# Varying an antibody Fv against a DUF86 protein

The target is a bacterial DUF86 domain-containing protein: MRRETSAWLWDAREAIDAIGSFVDGVDESEFTHSLLIRSAVERQLEVLGEALNRVRSADPETAALIADIHRIIAMRNVIAHQYGEIDYAIVWSAVNDRVPQLRSTIAALLSD

The starting antibody Fv, numbered sequentially along its heavy chain (HC) and light chain (LC), is: VH: QVQLVQSGAEVKKPGASVKVSCKASGYTFTKYYIHWVRQAPGQGLEWMGYIGPKSGGAKYNEKFKGKATMTSDTSASTAYMELSSLRSDDTAVYYCARSGKWPGFPLDYWGQGTTVTVSS VL: DIVMTQSPSTLSASVGDRVTITCKASQSTDYMLAWYQQKPGKAPKLLISDVVTLESGVPSRFSGSGSGTEFTLTISSLQPDDFATYFCQQGLYLPFTFGQGTKLEIK

Computed backbone of the complex, before any changes:
Amino acid sequence: MRRETSAWLWDAREAIDAIGSFVDGVDESEFTHSLLIRSAVERQLEVLGEALNRVRSADPETAALIADIHRIIAMRNVIAHQYGEIDYAIVWSAVNDRVPQLRSTIAALLSD
Amino acid sequence: QVQLVQSGAEVKKPGASVKVSCKASGYTFTKYYIHWVRQAPGQGLEWMGYIGPKSGGAKYNEKFKGKATMTSDTSASTAYMELSSLRSDDTAVYYCARSGKWPGFPLDYWGQGTTVTVSS
Amino acid sequence: DIVMTQSPSTLSASVGDRVTITCKASQSTDYMLAWYQQKPGKAPKLLISDVVTLESGVPSRFSGSGSGTEFTLTISSLQPDDFATYFCQQGLYLPFTFGQGTKLEIK
């Protein structure tokens, strides 16, 4: 794994950990109705997607080991282009179901 | 085993309504979206929208807003699509299909289709 | 709406041929693209997700490639079971539009 890839994976893990802290003790209903929590999570999903996009662009072999990488990166496009039409159930599902699995994958790659 | 079983074929007159059902089994119904896809005779596939069965929230292709109404009954693991004010150009096969909630794509399992015929 | 344009609209080929079907998006769909196979009188079947990921039970002669705006479905050695209509679909922006379809016929 390249040195630059490790740095981007570190940034991704920090964004994931921030998301985890923002939704600690939060259910889907509270998430959907909280502008504060949604805004904080959306920002970190953008940071996460940018970090993973750099990995995908520069290190395709490592990117191939990251399940859901394209879908996570694409979340940036959904958030950026869906003014007032964002389906927060989709965002919640990503945060609740997929982000923890992604964290495990990134941690394993960084532990090398 | 994931399965989507749709209601039988319907023949309607112009101006009537029809409600197509899609019964799901073999998975946790509330964890997946149900999409509806139309195929007119001899034509391609047209995405109509999806519904999230847990929330009951639906997203529609703007082309079908006012024509189609998507609902679900979580206790019966069944999604429904009602078409109103039917016209002859609503004649088509209507499919339900499943996707994961995130990111709402792709459509991994499909119902067998329901033929709706609108004859003048 | 993102317009998905498939080419060719109809393709005639023989068993054993290598065939290629292309799908072009009017704007980038990133990797949010799937391919479906539909036989007459049947529901579509998901073949490939995320441009390249073969669904379980789909023969390895099927493959996908591309990214952004141009995508390709390839069948490396055509079999009798492969004569069908193929559709691409983008899943990045609502509405999740399909291509118009490519009918693969026996030559």

Every structure and every change in binding described here comes from computation, and none has been measured.

## The heavy-chain loops

The first variant combines HC G52N/G100D, replacing glycines in CDR-H2 and CDR-H3 that have no steady contact with the target. Compared with the start, the predicted outcome is a gain in binding. HC N52 just grazes target A89, and HC D100 brushes target R71. An acid near an arginine may help, as may stiffer loops, but such light contacts do not settle the cause. Both replacements carry forward into the parent, meaning the best design so far.

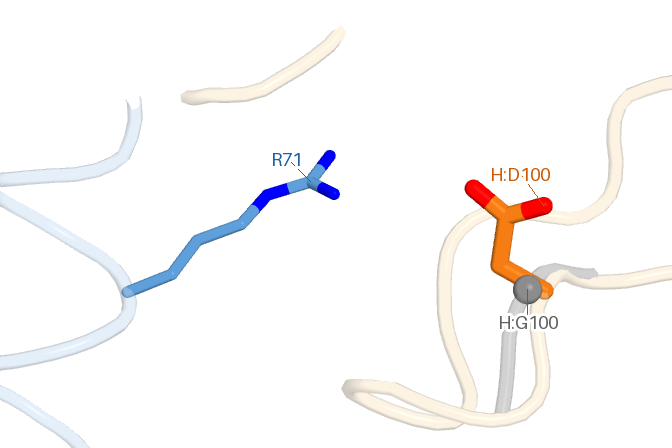
HC G100D beside target R71, with the old residue in gray, the new one in orange and the target in blue. Here and below, any dashes link polar atoms that lie close in one sampled model; some don't hold up in repeat predictions, and the text doesn't count them.

HC W102D replaces a CDR-H3 tryptophan that lies across a mostly helical patch of the target: D68, R71, I72, M75, I90, S93, A94 and R98. Modelled binding is diminished. The aspartate forms a salt bridge with target R98 but gives up the broad packing. One charge pair probably cannot make up for leaving so much nonpolar surface uncovered.

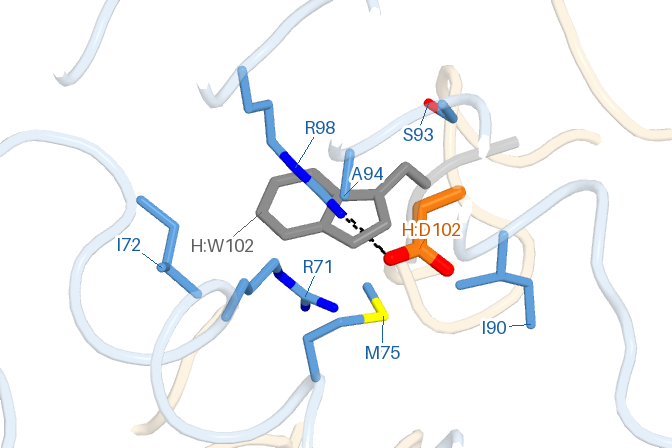
HC W102D among target R71, I72, M75, I90, A94 and R98.

HC Y33R/W102I changes the same tryptophan along with a CDR-H1 tyrosine that hydrogen-bonds to target D87 and rests against I90. Applied to the parent, the pair is predicted to strongly disfavor binding. HC R33 makes a salt bridge with target D87 and still meets I90. HC I102 touches target S93, A94 and R98 and has a backbone hydrogen bond with R71, but no longer covers I72 or M75. The added charge, the reduced coverage or both could be responsible.

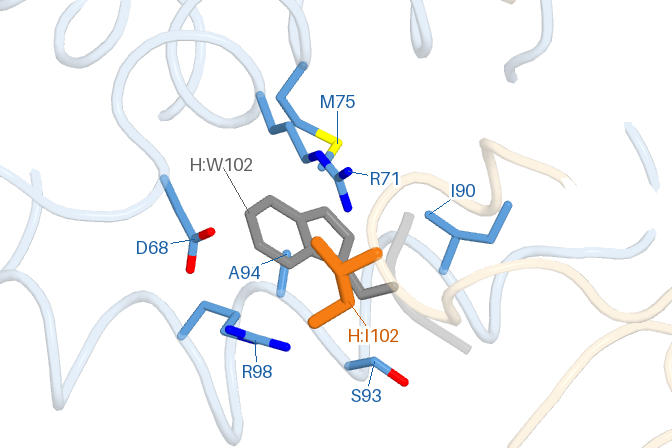
HC W102I with target R71, M75, I90, S93, A94 and R98.

## CDR-L3 and CDR-H3 along the target's R71–N77 stretch

LC V51A/Y93L replaces a CDR-L2 valine with no lasting target contact and a CDR-L3 tyrosine that leans on target N77 and H81. With both in place, predicted binding rises, and this variant becomes the parent. LC A51 still makes no steady contact, while LC L93 only skims target N77, Q82 and Y83.

Across the interface, target R71 gains a salt bridge with HC D100 and backbone hydrogen bonds with HC W102 and P103, although the tryptophan loses touch with target M75, I90 and S93. The benefit may come from this resettling of CDR-H3, and neither replacement can be credited alone.

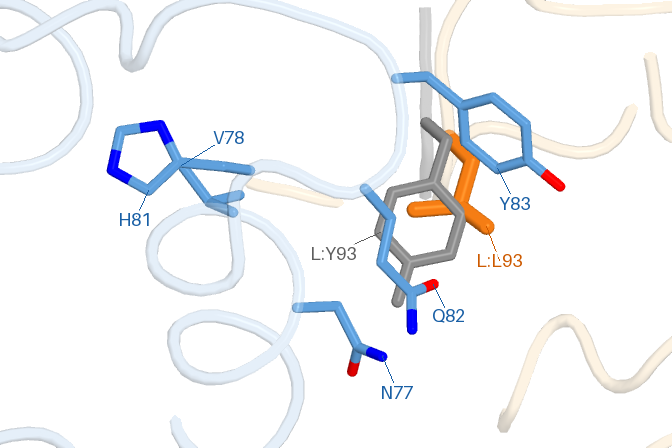
LC Y93L near target N77, H81, Q82 and Y83.

HC P103L removes a CDR-H3 proline that sits against target A74, M75 and I90 and shares a backbone hydrogen bond with R71. Relative to the parent, the computed result is a loss of binding. The leucine contacts target R71, A74 and M75, but HC D100 loses its salt bridge to target R71, and HC F105 comes away from target I90. Proline's ring restricts the backbone, so it likely holds the loop in a shape that serves its neighbors.

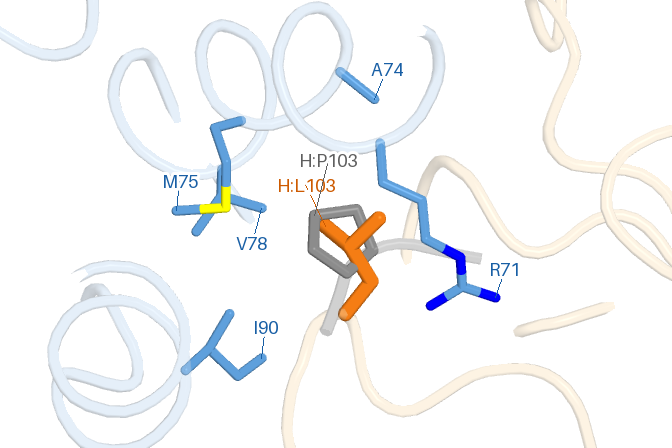
HC P103L facing target R71, A74, M75 and I90.

LC L92A shortens a CDR-L3 leucine that rests on target N77. This variant has weaker predicted binding. Alanine hardly reaches that asparagine, and HC W102 and P103 lose their backbone hydrogen bonds with target R71. The leucine's bulk may help seat the whole Fv along this helix.

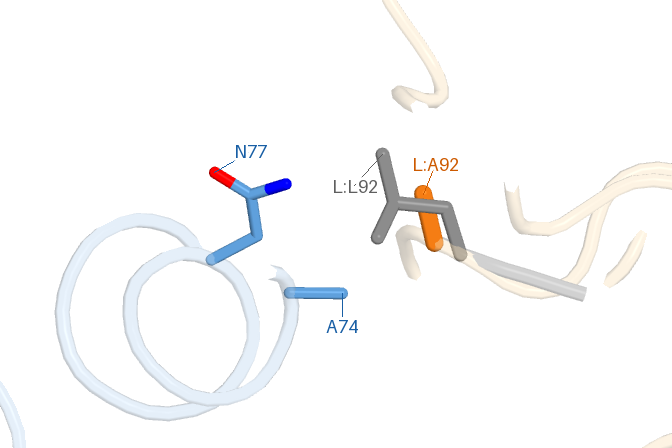
LC L92A next to target A74 and N77.

HC P106E/LC L92Y changes that leucine together with a CDR-H3 proline in glancing contact with target R71. The combination is about neutral for modelled binding, so the parent stays. HC E106 forms a salt bridge with target R71, while LC Y92 lies against target N77 and adds hydrogen bonds involving N77 and Y83. However, HC D100 loses its own bridge to the arginine, suggesting that the new contacts are partly a trade for old ones.

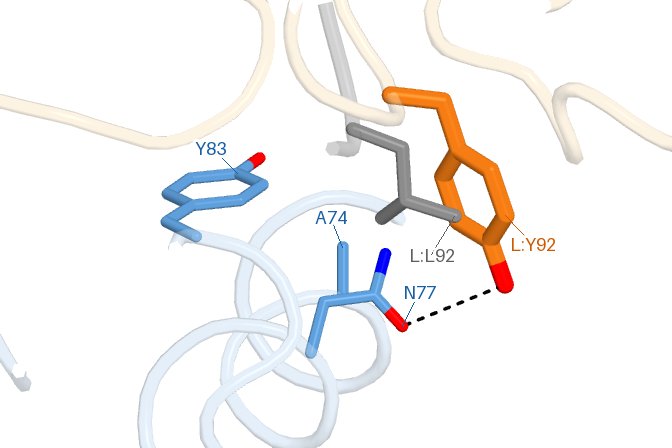
LC L92Y with target A74, N77 and Y83.

## CDR-H1 at target D87 and I90

HC Y33L/W102L replaces the tyrosine at target D87 and I90, plus the tryptophan, which in this parent contacts target R71, I72, A94 and R98. With both leucines in place, predicted binding stays roughly level, and the parent is kept. HC L33 holds on to target I90 without the hydrogen bond to D87. HC L102 retains target R71, A94 and R98. Nonpolar contact seems to do much of the work at both positions, though opposing effects could be cancelling.

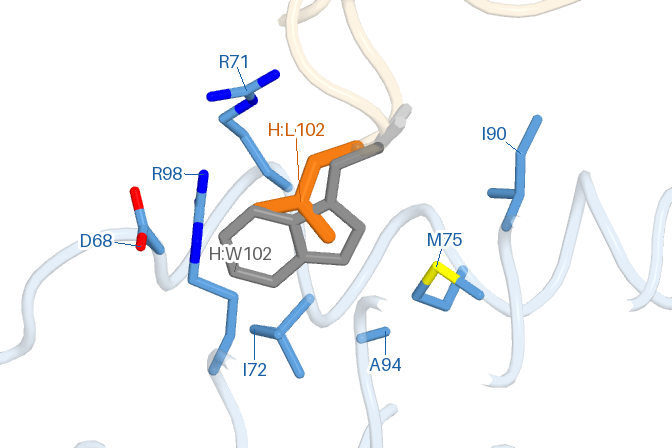
HC W102L amid target R71, I72, A94 and R98.

HC Y33K alone puts a lysine where the tyrosine meets target D87 and I90. Against the parent, the predicted outcome is a large loss. The lysine makes a salt bridge with target D87 and still touches I90, but HC W102 and P103 lose their backbone hydrogen bonds with target R71. Stripping water from a charged group beside an isoleucine may cost more than the bridge repays, which would also fit the earlier variant containing HC Y33R.

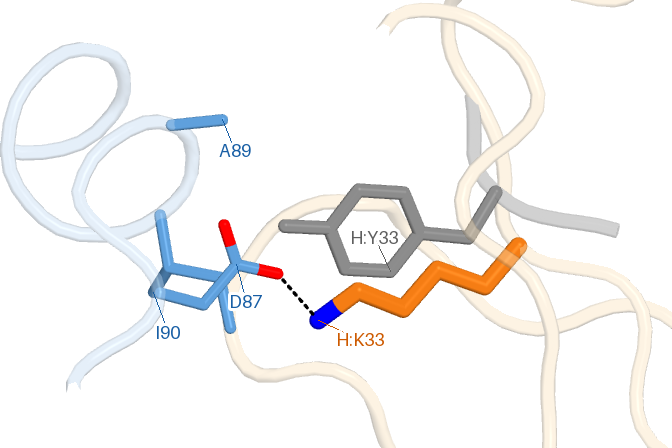
HC Y33K beside target D87, A89 and I90.

HC Y33F removes only the hydroxyl that bonds to target D87. Computed binding is essentially preserved, and the parent is unchanged. The ring still lies against target I90, and no other contacts shift. The hydrogen bond therefore appears dispensable as long as an uncharged side chain covers the isoleucine.

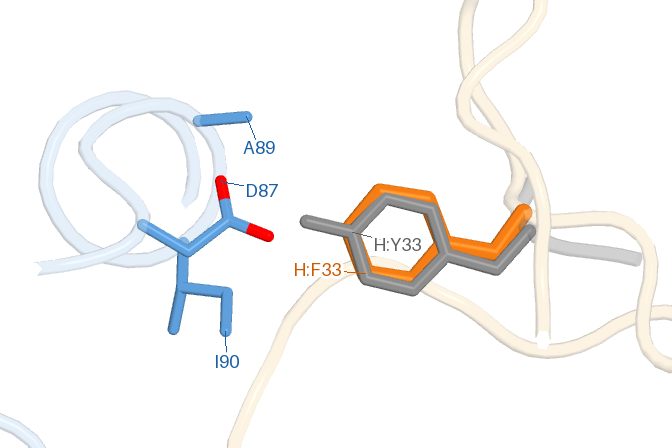
HC Y33F beside target D87, A89 and I90.

## The CDR-H3 turn over target A74 and M75

HC N52Y/P103Y replaces the asparagine that grazes target A89 and the proline over target A74, M75 and I90. In the model, the pair strongly disfavors binding. HC Y52 makes fuller contact with target A89, and HC Y103 meets target A74, M75 and V78. The backbone hydrogen bonds from HC positions 102 and 103 to target R71 disappear, though HC F105 gains one as it leaves target I90. The resemblance to HC P103L suggests a disturbed loop, but HC N52Y may contribute too.

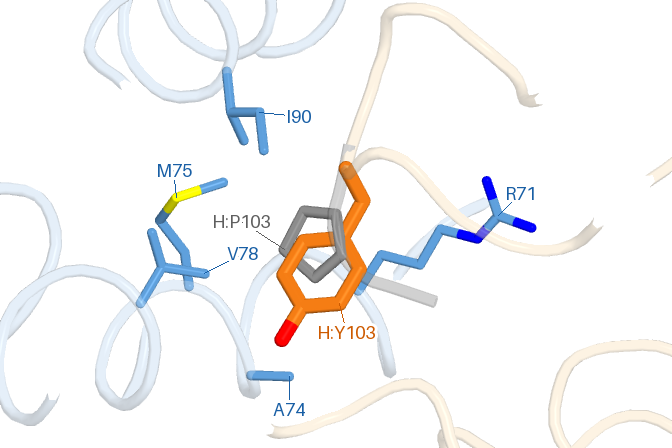
HC P103Y with target R71, A74, M75, V78 and I90.

HC W102L/P103W moves the tryptophan one step along the loop, from its place at target R71, I72, A94 and R98 into the proline's position. With this arrangement, predicted binding falls. HC W103 covers target D68, R71, I72, M75 and A94, and HC L102 meets target S93, A94 and R98. Yet HC D100 again loses its bridge to target R71, and HC F105 its contact with target I90. Covering the patch is apparently not enough when the surrounding loop shifts.

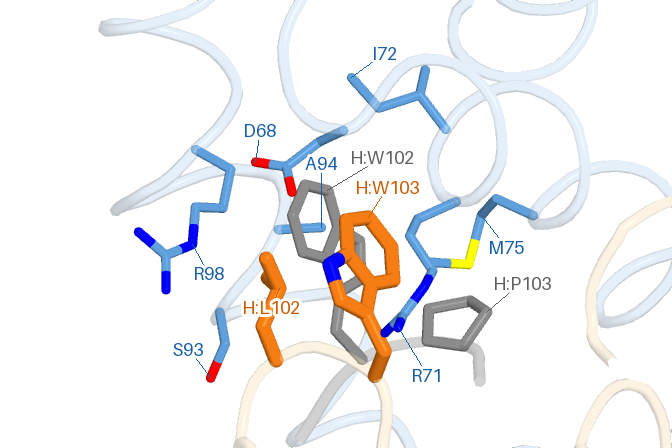
HC W102L/P103W among target D68, R71, I72, M75, A94 and R98.

HC P103E/LC Y31D swaps in acids for the same proline and for a CDR-L1 tyrosine that lies against target R56 and H70. Compared with the parent, the expected result is a large loss of binding. The complex cannot be modelled reliably, so there are no contacts to explain it. Putting charges in place of two rings that fit against the target is a plausible cause.

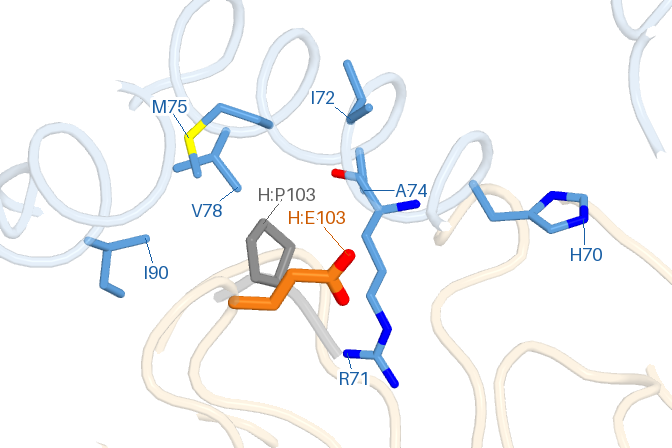
HC P103E shown with target R71, A74, M75 and I90.

## The light chain at target N77, R56 and H70

LC L92T puts a small polar residue where leucine meets target N77. Predicted binding is reduced. Threonine hydrogen-bonds to that asparagine, but HC D100 loses its salt bridges with target R71 and R98. As with alanine, a smaller side chain here seems to unsettle CDR-H3, and the local hydrogen bond does not compensate.

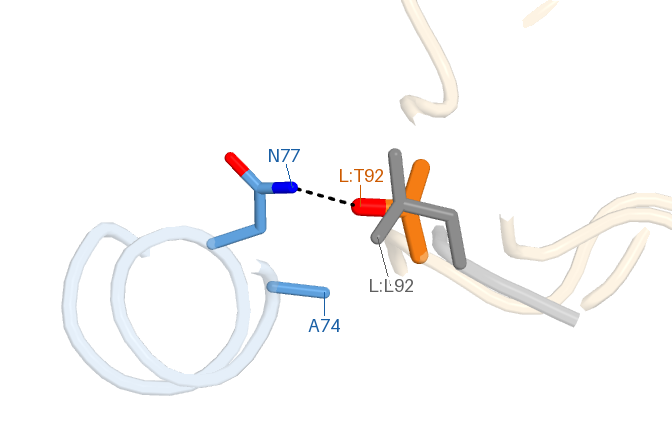
LC L92T next to target A74 and N77.

LC Y31Q/L92F changes both the tyrosine at target R56 and H70 and the leucine at target N77. Applied to the parent, it is computed to strongly disfavor binding. LC Q31 keeps target H70 but loses R56. LC F92 stays on target N77 and adds a backbone hydrogen bond with Y83, while HC Y50 loses its hydrogen bond to target D87. Since an earlier pair tolerated a ring at LC 92, the missing tyrosine is the likelier cause, though this variant cannot separate the two.

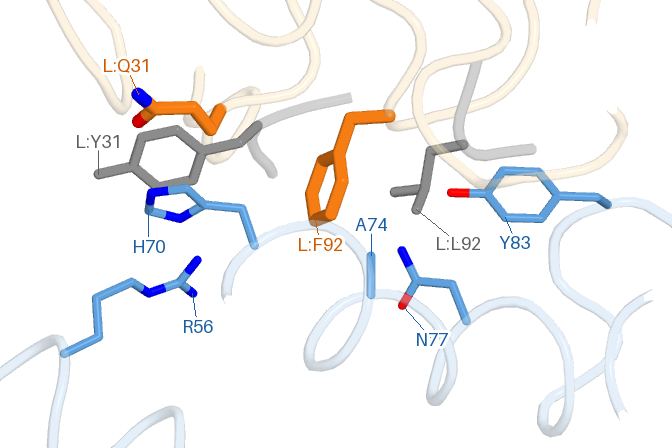
LC Y31Q/L92F with target R56, H70, A74, N77 and Y83.

LC Y31I changes only the tyrosine spanning target R56 and H70. With isoleucine there, modelled binding drops. It reaches target H70 alone, and target R71 loses both its packing with LC D50 and its backbone hydrogen bond with HC W102. Being hydrophobic is probably insufficient here, since a long, flat ring can lie against both an arginine and a histidine where a short, branched chain cannot.

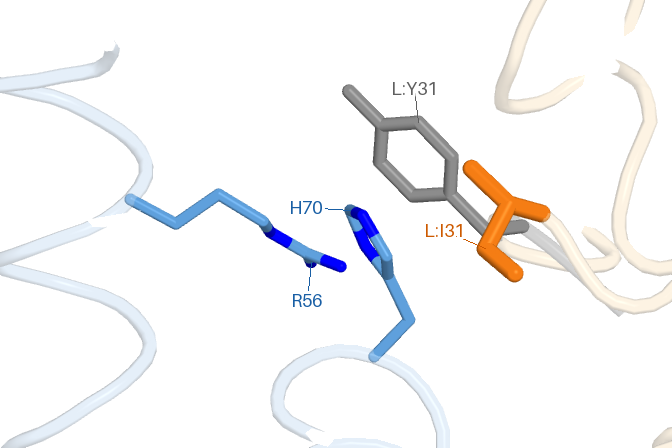
LC Y31I beside target R56 and H70.

## CDR-H3 between target R71 and R98

HC W102F exchanges one aromatic side chain for another at the position touching target R71, I72, A94 and R98. With the parent as the comparison, the predicted outcome is a gain, and the replacement is kept. Phenylalanine retains those contacts and the backbone hydrogen bond, and adds target D68 and M75. Next door, HC K101 gains a backbone hydrogen bond with target S93. The smaller ring may fit more snugly between the helices while leaving the loop's hold on the arginine intact.

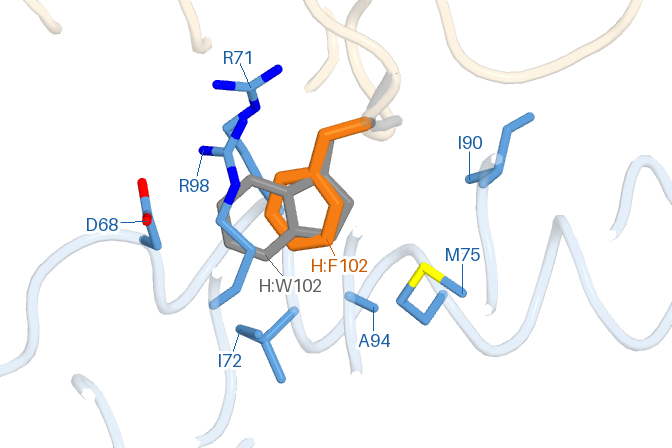
HC W102F among target D68, R71, I72, M75, A94 and R98.

## The whole interface

The best design overall carries HC G52N/G100D/W102F and LC V51A/Y93L, and its predicted binding is far better than that of the start. Its sequence is: VH: QVQLVQSGAEVKKPGASVKVSCKASGYTFTKYYIHWVRQAPGQGLEWMGYINPKSGGAKYNEKFKGKATMTSDTSASTAYMELSSLRSDDTAVYYCARSDKFPGFPLDYWGQGTTVTVSS VL: DIVMTQSPSTLSASVGDRVTITCKASQSTDYMLAWYQQKPGKAPKLLISDAVTLESGVPSRFSGSGSGTEFTLTISSLQPDDFATYFCQQGLLLPFTFGQGTKLEIK

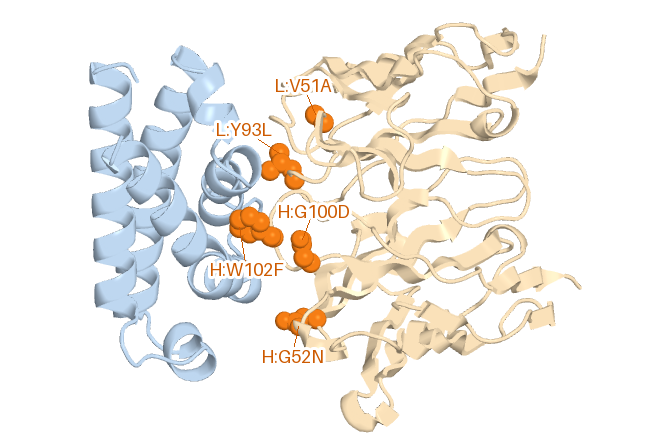
The final complex, with the target in pale blue, the binder in pale orange and the side chains that differ from the start as orange spheres.

The predictions favor a binder organized around target R71 and the nonpolar surface beside it. In the confidently modelled final complex, HC D100 and LC D50 form salt bridges with that arginine, and the CDR-H3 loop adds backbone hydrogen bonds. HC 102 suits a hydrophobic side chain, with phenylalanine the best of those tried. HC 103 favors proline, as every variant that replaces it fares worse.

Around this center, the predictions favor tyrosine at LC 31 to span target R56 and H70, something about as bulky as leucine at LC 92 against target N77, and an uncharged, hydrophobic residue at HC 33 over target I90. Polar links from HC Y50, HC K54 and LC D30 to target D87, E28 and R56, respectively, are also present, though no variant changes those residues.

The models argue against a positive charge at HC 33, an acid at HC 102, small residues at LC 92 and removing the ring at LC 31. They also suggest judging any new salt bridge or hydrogen bond by what it displaces, especially nonpolar packing and the contacts around target R71.